The target is a plasmid mobilization protein from an unclassified Sphingobacterium, or possibly one domain of it: MSKQNRPIKITFRVSEAELWEIERLCKFAGMSTSDLVRMAVLTAKIKPADIPLVDQASFVELKRIGNNINQIARSINAGTIDGNLILTNIQSIRMNFEGLTKYLINHDSQN

The starting design is a 76-residue minibinder: NNPLFVPLTEEEEEKYKAALEAYRNGEITEDEFLLLMIIVAAQRIREGGGSDDSKVEAGRLLFQFYLRFQKEKANQ

Folding the sequences together gives this model.
């Protein structure tokens, strides 16, 4: 048994940019990565999740809509606007919204 | 506690209201209204650097605009 009484390991992945920021903060605070992360999590004010179920399906659909939003905005900014293509994309988004609305109703809870 | 709720900035609120008024006045179609809201929501993606989280947030914002518009699109 370690004298530190911390036998359990937690593993998570970070991007290169996240690692640089974490290392910067560790250097500033004079702390190890483990000490900084543990302190930050244990002192954080974390509220319970209020979302009964914006579940993984809703997240995927919202991300798909966001990708469509981005594609439309890029086309407009590039000046290569195809009105029929934009209208088709708008109808696709409208259909996704109708599906999300039905999903929320069928999951019963309106909140 | 609405999980799809995204707080609007003052600018986003103003753009929504202007577009709704234009729709109610017959100046734009429903599709044109939605296109304007797409442009507004796209700013969230730009500010978020194109991240998946910013795309999800833009999707939430647009859905919120859509739901609000469905309630408010009737004249007066």
């Amino acid at each position: 048994m370690s004298k530190q009484n911390r036998p359990i390991k937690i593993t998570f992945r970070v991007s290169e940019a996240e690692l640089w920021e974490i290392e910067r903060l560790c250097k500033f605070a004079g702390m190890s990565t483990s000490d900084l992360v543990r302190m930050a999590v244990l002192t954080a004010k974390i509220k319970p999740a209020d979302i009964p179920l914006v579940d993984q399906a809703s997240f995927v659909e919202l991300k798909r809509i966001g990708n469509n939003i981005n594609q439309i905005a890029r086309s407009i900014n590039a000046g290569t606007i195809d009105g029929n293509l934009i209208l088709t994309n708008i109808q696709s988004i409208r259909m996704n919204f109708e599906g999300l609305t039905k999903y929320l109703i069928n999951h019963d809870s309106q909140n | 506690n609405n999980p799809l709720f995204v707080p609007l900035t003052e600018e986003e609120e103003e753009k929504y209201k202007a577009a709704l008024e234009a729709y109610r006045n017959g100046e734009i179609t429903e599709d044109e209204f939605l296109l304007l809201m797409i442009i507004v929501a796209a700013q969230r993606i730009r500010e978020g650097g194109g991240s998946d989280d910013s795309k999800v947030e833009a999707g939430r914002l647009l859905f919120q605009f859509y739901l609000r518009f469905q309630k408010e699109k009737a004249n007066q």

The site is a largely helical, hydrophobic surface including the target's Ile69, Ile93, Phe97 and Leu104, flanked by its Lys63 and Arg94. The binder meets it mainly with helices 2 and 3. All structures and outcomes here are computed predictions, untested by experiment. Each design makes swaps in the binder and is compared with the parent, the best design so far.

Which tag fits Leu4Ile, Leu62Gln and Tyr66Asn: better, worse or tie? Worse by far, in the prediction. In the parent, loop residue Leu4 touches the target's Leu104, and Tyr66 on helix 3 meets its Phe97. Binder Leu62 nestles among the target's Ile69, Ile93 and Phe97, where a polar glutamine is probably costly. No reliable complex emerges.

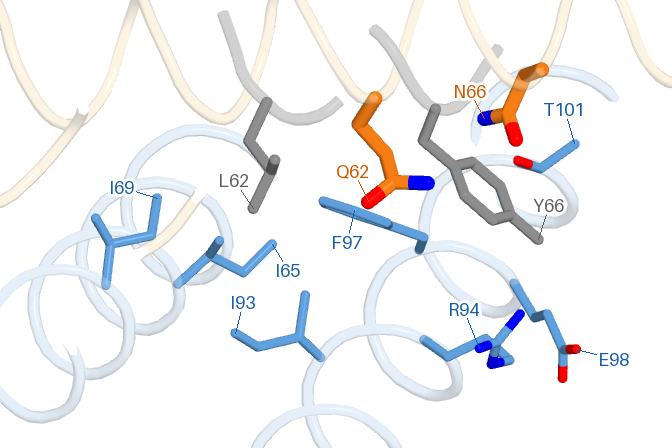
Leu62Gln and Tyr66Asn on the parent's pose near target Ile69, Ile93 and Phe97, with old side chains gray, new ones orange and target residues blue. These views use one predicted model apiece and draw its polar contacts as dashes; the description keeps to bonds found in a majority of the models.

True or false: Pro3Ser, Leu34Glu and Leu35His strengthen binding? False; predicted binding gets much weaker, and the pose is uncertain. Pro3 has no steady contact, but the two helix 2 leucines cover the target's Ile86 and Ile90. Charged or polar replacements probably suit that oily patch poorly.

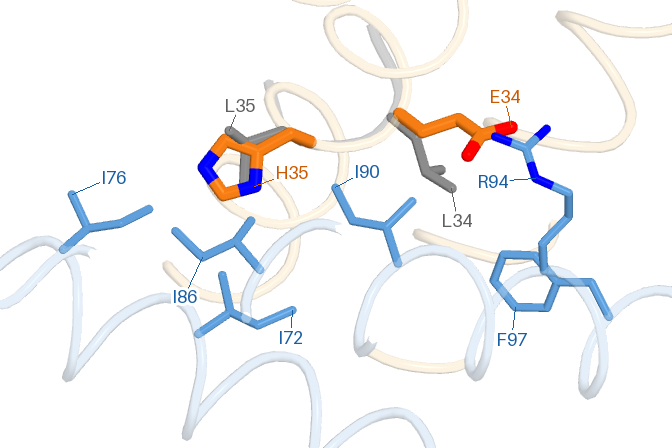
Leu34Glu and Leu35His on the parent's pose, near target Ile86 and Ile90.

Does the design with Asn1Asp, Arg60Ile and Leu62Phe show enhanced affinity over the parent? No, predicted affinity is greatly diminished, with no convincing placement. Asn1 holds no lasting contact in the parent, while Arg60 rests on the target's Leu62. Phenylalanine keeps binder position 62 hydrophobic, so shape may matter there too, unless losing Arg60 is responsible.

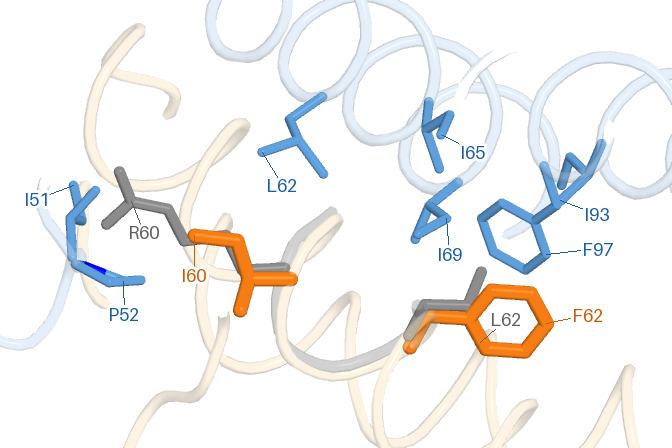
Arg60Ile and Leu62Phe with target Leu62, Ile69, Ile93 and Phe97.

After Asn1Gln, Lys55Pro and Val56His, how well does this binder bind? Less well than before, by prediction. Position 1 stays free, and histidine keeps valine's contacts with the target's Phe59, Leu62 and Lys63. Proline loses lysine's hydrogen bond to the target's Asn67 and may distort helix 3. Binder Asp52 also loses its salt bridge to the target's Lys63.

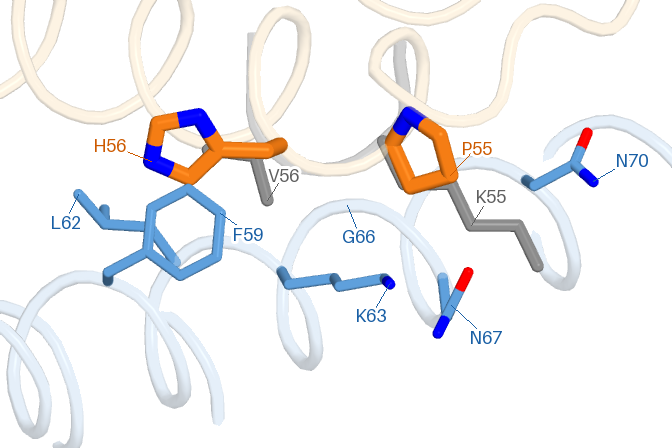
Lys55Pro and Val56His with target Phe59, Lys63, Gly66 and Asn67.

Could you say whether Leu36Ala, Lys55Met and Tyr66Asp are favorable for binding? Yes, they are predicted to be favorable, and this design becomes the parent. Methionine gives up the hydrogen bond but lies along the target's Gly66, Asn67 and Asn70, plausibly a good fit for a flexible nonpolar chain. Asp66 still meets the target's Phe97, and position 36 remains out of contact. Binder Leu34 gains the target's Arg94 and Phe97, while binder Leu35 leaves its Ile90. No single swap can be credited.

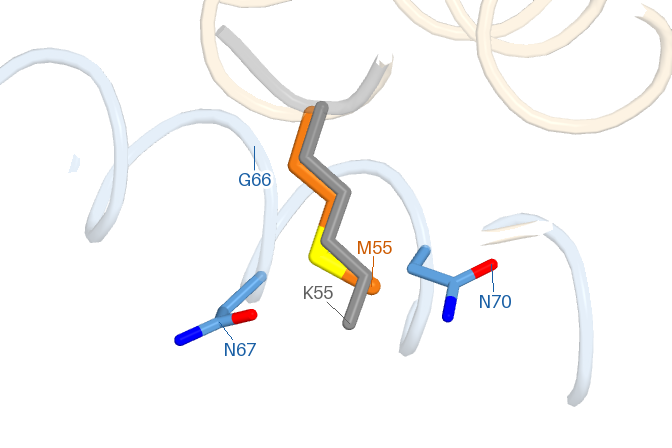
Lys55Met with target Gly66, Asn67 and Asn70.

Verdict on Ile45Glu, Arg46His and Gly59Pro? Detrimental, as modelled. On helix 2, Ile45 covers the target's Gly66, Ile69 and Asn70, whereas glutamate only grazes Asn70. Position 46 loses a faint contact with the target's Asn77. Pro59 presses closer than glycine to the target's Leu62, Ile65, Gly66 and Ile69 but may strain helix 3, and binder Asp52's salt bridge disappears.

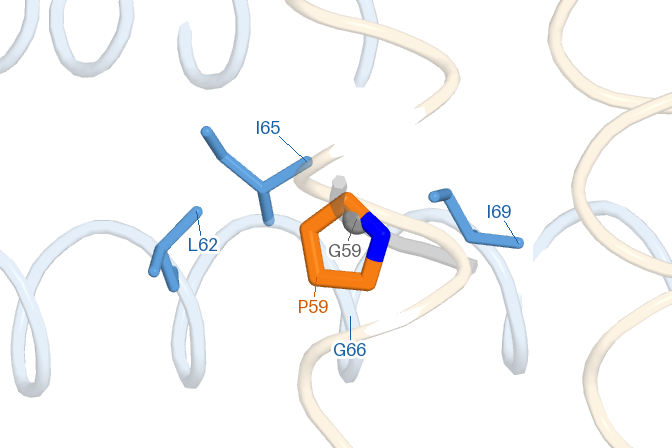
Gly59Pro with target Leu62, Ile65, Gly66 and Ile69.

Is Pro3Ala with Asp53Glu and Val56Phe better, worse or a tie? A predicted tie, so the parent stays. Ala3 picks up the target's Leu53, while position 53 of the binder trades a salt bridge with the target's Lys45 for contact with its Lys47. Phe56 reaches the target's Val54 but leaves its Lys63. Gains and losses may cancel.

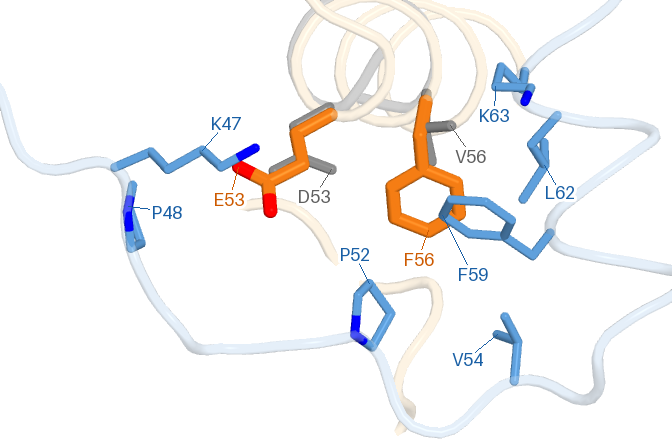
Asp53Glu and Val56Phe with target Lys47, Val54, Phe59 and Lys63.

True or false: Glu30Ser, Asp52Glu and Met55Ile improve binding? False; expected binding falls sharply, leaving no dependable pose. Glu30 only brushes the target's Arg94 in the parent. Glu52 keeps its charge but may be too long to pair well with the target's Lys63, and branched Ile55 may not follow methionine's path to its Asn70.

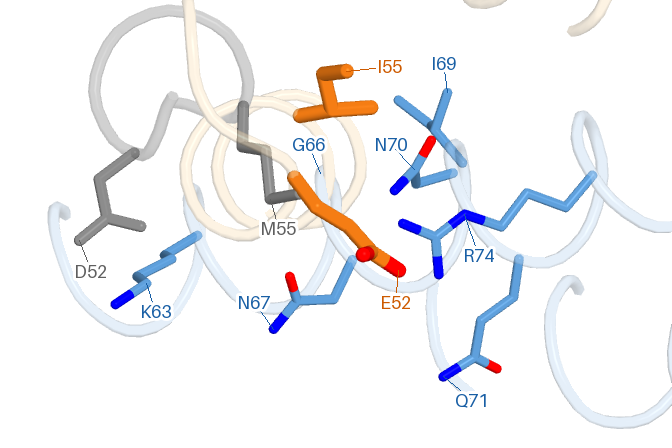
Asp52Glu and Met55Ile on the parent's pose, near target Lys63, Asn67 and Asn70.

Do Gly50Glu, Ser51Thr and Leu67Arg enhance affinity? Yes, predicted affinity is enhanced, and all three carry forward into a new parent. Loop position 50, previously without a partner, now forms a hydrogen bond to the target's Asn70 and a salt bridge to its Arg74. Thr51 makes no steady contact. Arg67 lies against the target's Leu104, which leucine only skimmed, and binder Pro3 settles on its Tyr103, Leu104 and His107. Any of these gains may contribute.

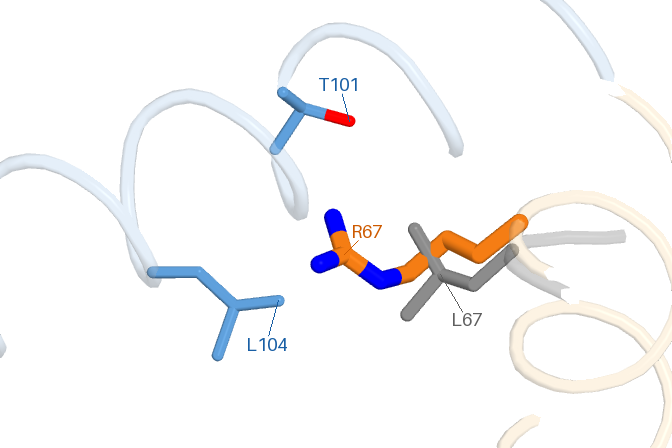
Leu67Arg with target Thr101 and Leu104.

How well does the binder bind after Val56Gln, Ala58Val and Asp66Met? Probably far less well, as the prediction finds no trustworthy pose. Glutamine brings a polar group toward the target's Phe59 and Leu62, and valine adds helix 3 bulk where Ala58 just reaches its Ile69. Met66 might seem to suit the target's Phe97 better than aspartate, but any benefit is hidden.

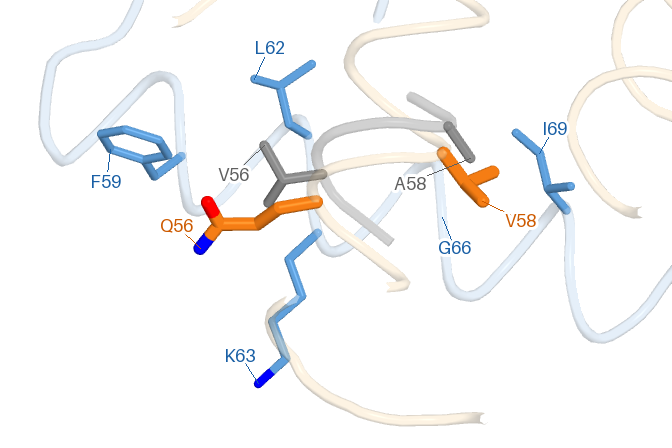
Val56Gln and Ala58Val with target Phe59, Leu62 and Ile69.

Would you call Leu35Gly, Ala41Phe and Leu62Asn favorable? No, they are computed to be very unfavorable, and placement is unclear. Glycine removes the side chain touching the target's Ile86, and phenylalanine may crowd helix 2 where Ala41 skims its Ile69. Asn62 puts a polar group among the target's Ile69, Ile93 and Phe97.

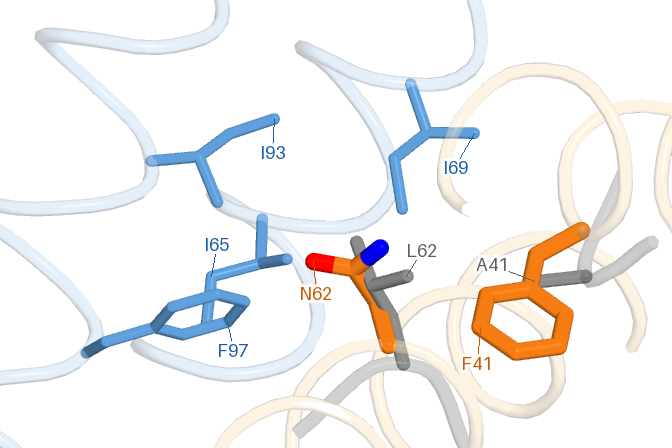
Ala41Phe and Leu62Asn with target Ile69, Ile93 and Phe97.

What is the verdict on Asn1Ser, Asp31Glu and Arg67Gln? Neutral in the prediction, and the parent is kept. Position 1 stays marginal, position 31 on helix 2 loses its salt bridge to the target's Arg94, and Gln67 only grazes its Leu104. Some helix 2 packing also goes. The contacts do not explain the tie, though these ones appear dispensable.

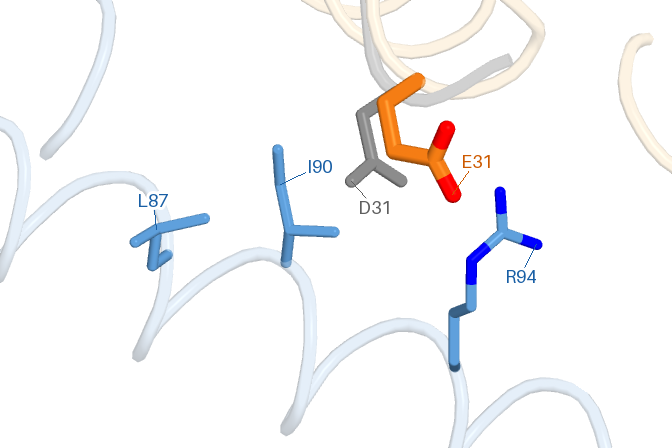
Asp31Glu with target Leu87, Ile90 and Arg94.

Better, worse or tie for Arg46Met, Val56His and Phe63His? Far worse, as computed, with no settled pose. Arg46 only brushes the target's Asn77, and His56 has appeared before in a design that kept a pose. Suspicion therefore leans toward His63, a smaller, polar ring replacing the helix 3 phenylalanine set among the target's Phe97, Leu100 and Leu104.

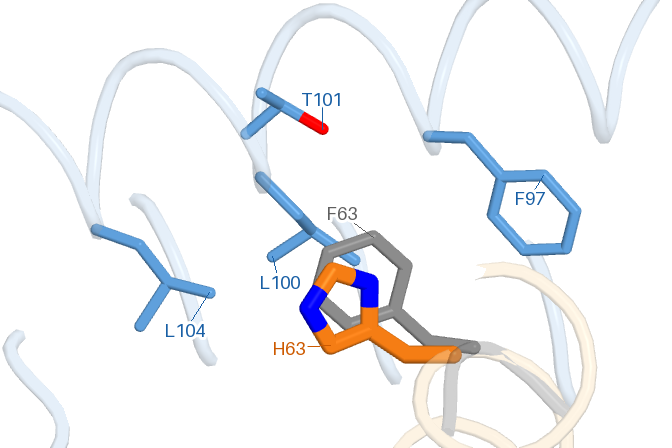
Phe63His on the parent's pose, near target Phe97, Leu100 and Leu104.

True or false: Leu34Tyr, Ala42Tyr and Asp52Gln tighten binding? False; modelled binding is much weaker and the arrangement uncertain. Tyrosines may overfill helix 2's face, where Leu34 meets the target's Ile90, Arg94 and Phe97, and Ala42 skims its Ile69 and Ala73. Uncharged Gln52 cannot form a salt bridge with the target's Lys63.

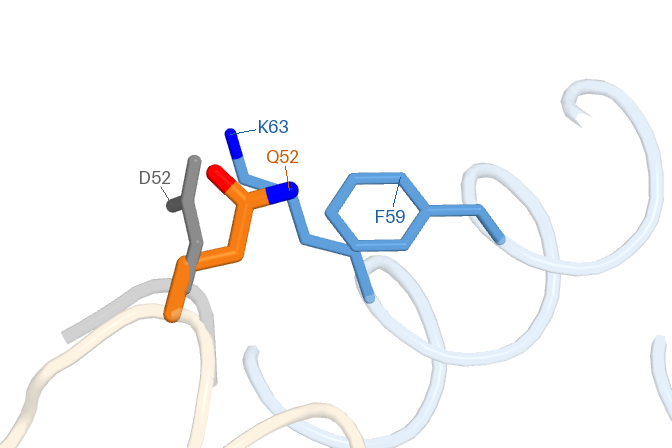
Asp52Gln on the parent's pose, near target Phe59 and Lys63.

Is affinity enhanced by Pro3Gly, Glu50Met and Phe63Glu? No, expected affinity is severely diminished, and no credible complex forms. Glycine removes the ring resting on the target's Tyr103, Leu104 and His107, and methionine cannot pair with its Arg74. Glu63 would put a charge against the target's Phe97, Leu100 and Leu104, probably a heavy cost.

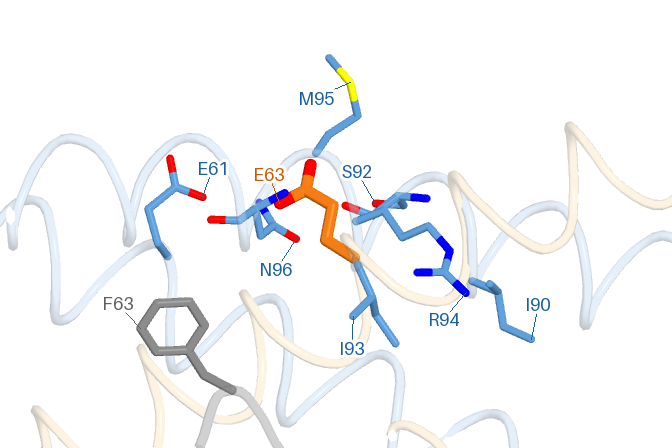
Phe63Glu on the parent's pose, with target Ile93, Arg94 and Asn96.

After Ile39Tyr, Asp52Trp and Arg67Lys, how does the binder fare? Predicted binding is much poorer. Tyr39 on helix 2 keeps the target's Ile76 and adds a hydrogen bond to its Asn77. Trp52 touches the target's Val60 and Lys63 but forfeits the salt bridge, a plausible cause. Lys67 leaves the target's Leu104, though Gln67 largely did so in a tie, and the binder's N-terminal loop loses contacts.

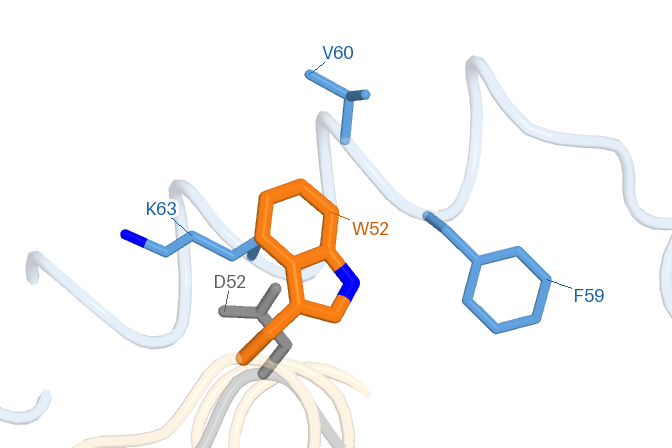
Asp52Trp with target Phe59, Val60 and Lys63.

Could you say whether Pro3Met, Val56Met and Leu62Gln help binding? No, the prediction is strongly unfavorable and offers no firm pose. The methionines remain nonpolar but reshape contacts with the target's Tyr103 and Phe59, respectively. Gln62 is the likeliest culprit, again bringing an amide to the target's Ile69, Ile93 and Phe97.

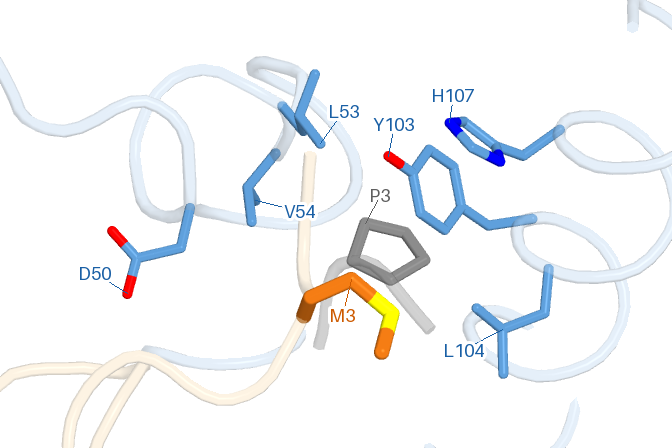
Pro3Met on the parent's pose, near target Tyr103, Leu104 and His107.

The best design overall carries Leu36Ala, Gly50Glu, Ser51Thr, Lys55Met, Tyr66Asp and Leu67Arg, and is predicted to bind far better than the start, with a confidently modelled interface: NNPLFVPLTEEEEEKYKAALEAYRNGEITEDEFLLAMIIVAAQRIREGGETDDSMVEAGRLLFQFDRRFQKEKANQ

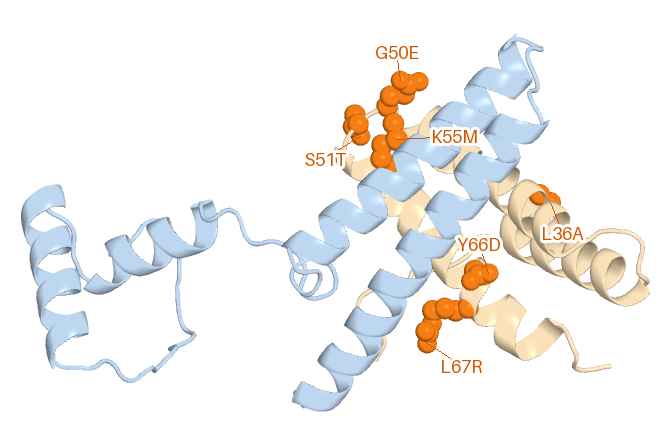
The final complex, with the target pale blue, the binder pale orange and side chains that differ from the start as orange spheres.

Because swaps always come in groups, preferences at single positions are inferences. The predictions favor a hydrophobic center: binder Leu62 against the target's Ile69, Ile93 and Phe97, and binder Phe63 against its Phe97, Leu100 and Leu104. Helix 2 extends this face with aliphatic residues at 34, 35, 38, 39 and 45, and the binder's Pro3 and Leu4 cover the target's Tyr103 and Leu104.

Around that center, the predictions favor binder Asp52 paired with the target's Lys63, binder Glu50 reaching its Asn70 and Arg74, and binder Met55 along its Gly66 and Asn70. Binder position 56 accommodates valine or phenylalanine, 66 needs no aromatic ring, and 31 and 67 allow some variation. They argue against replacing the binder's Leu62 or Asp52, even with similar residues, and against polar groups on the hydrophobic face, prolines in helix 3 and bulk in place of the interface alanines.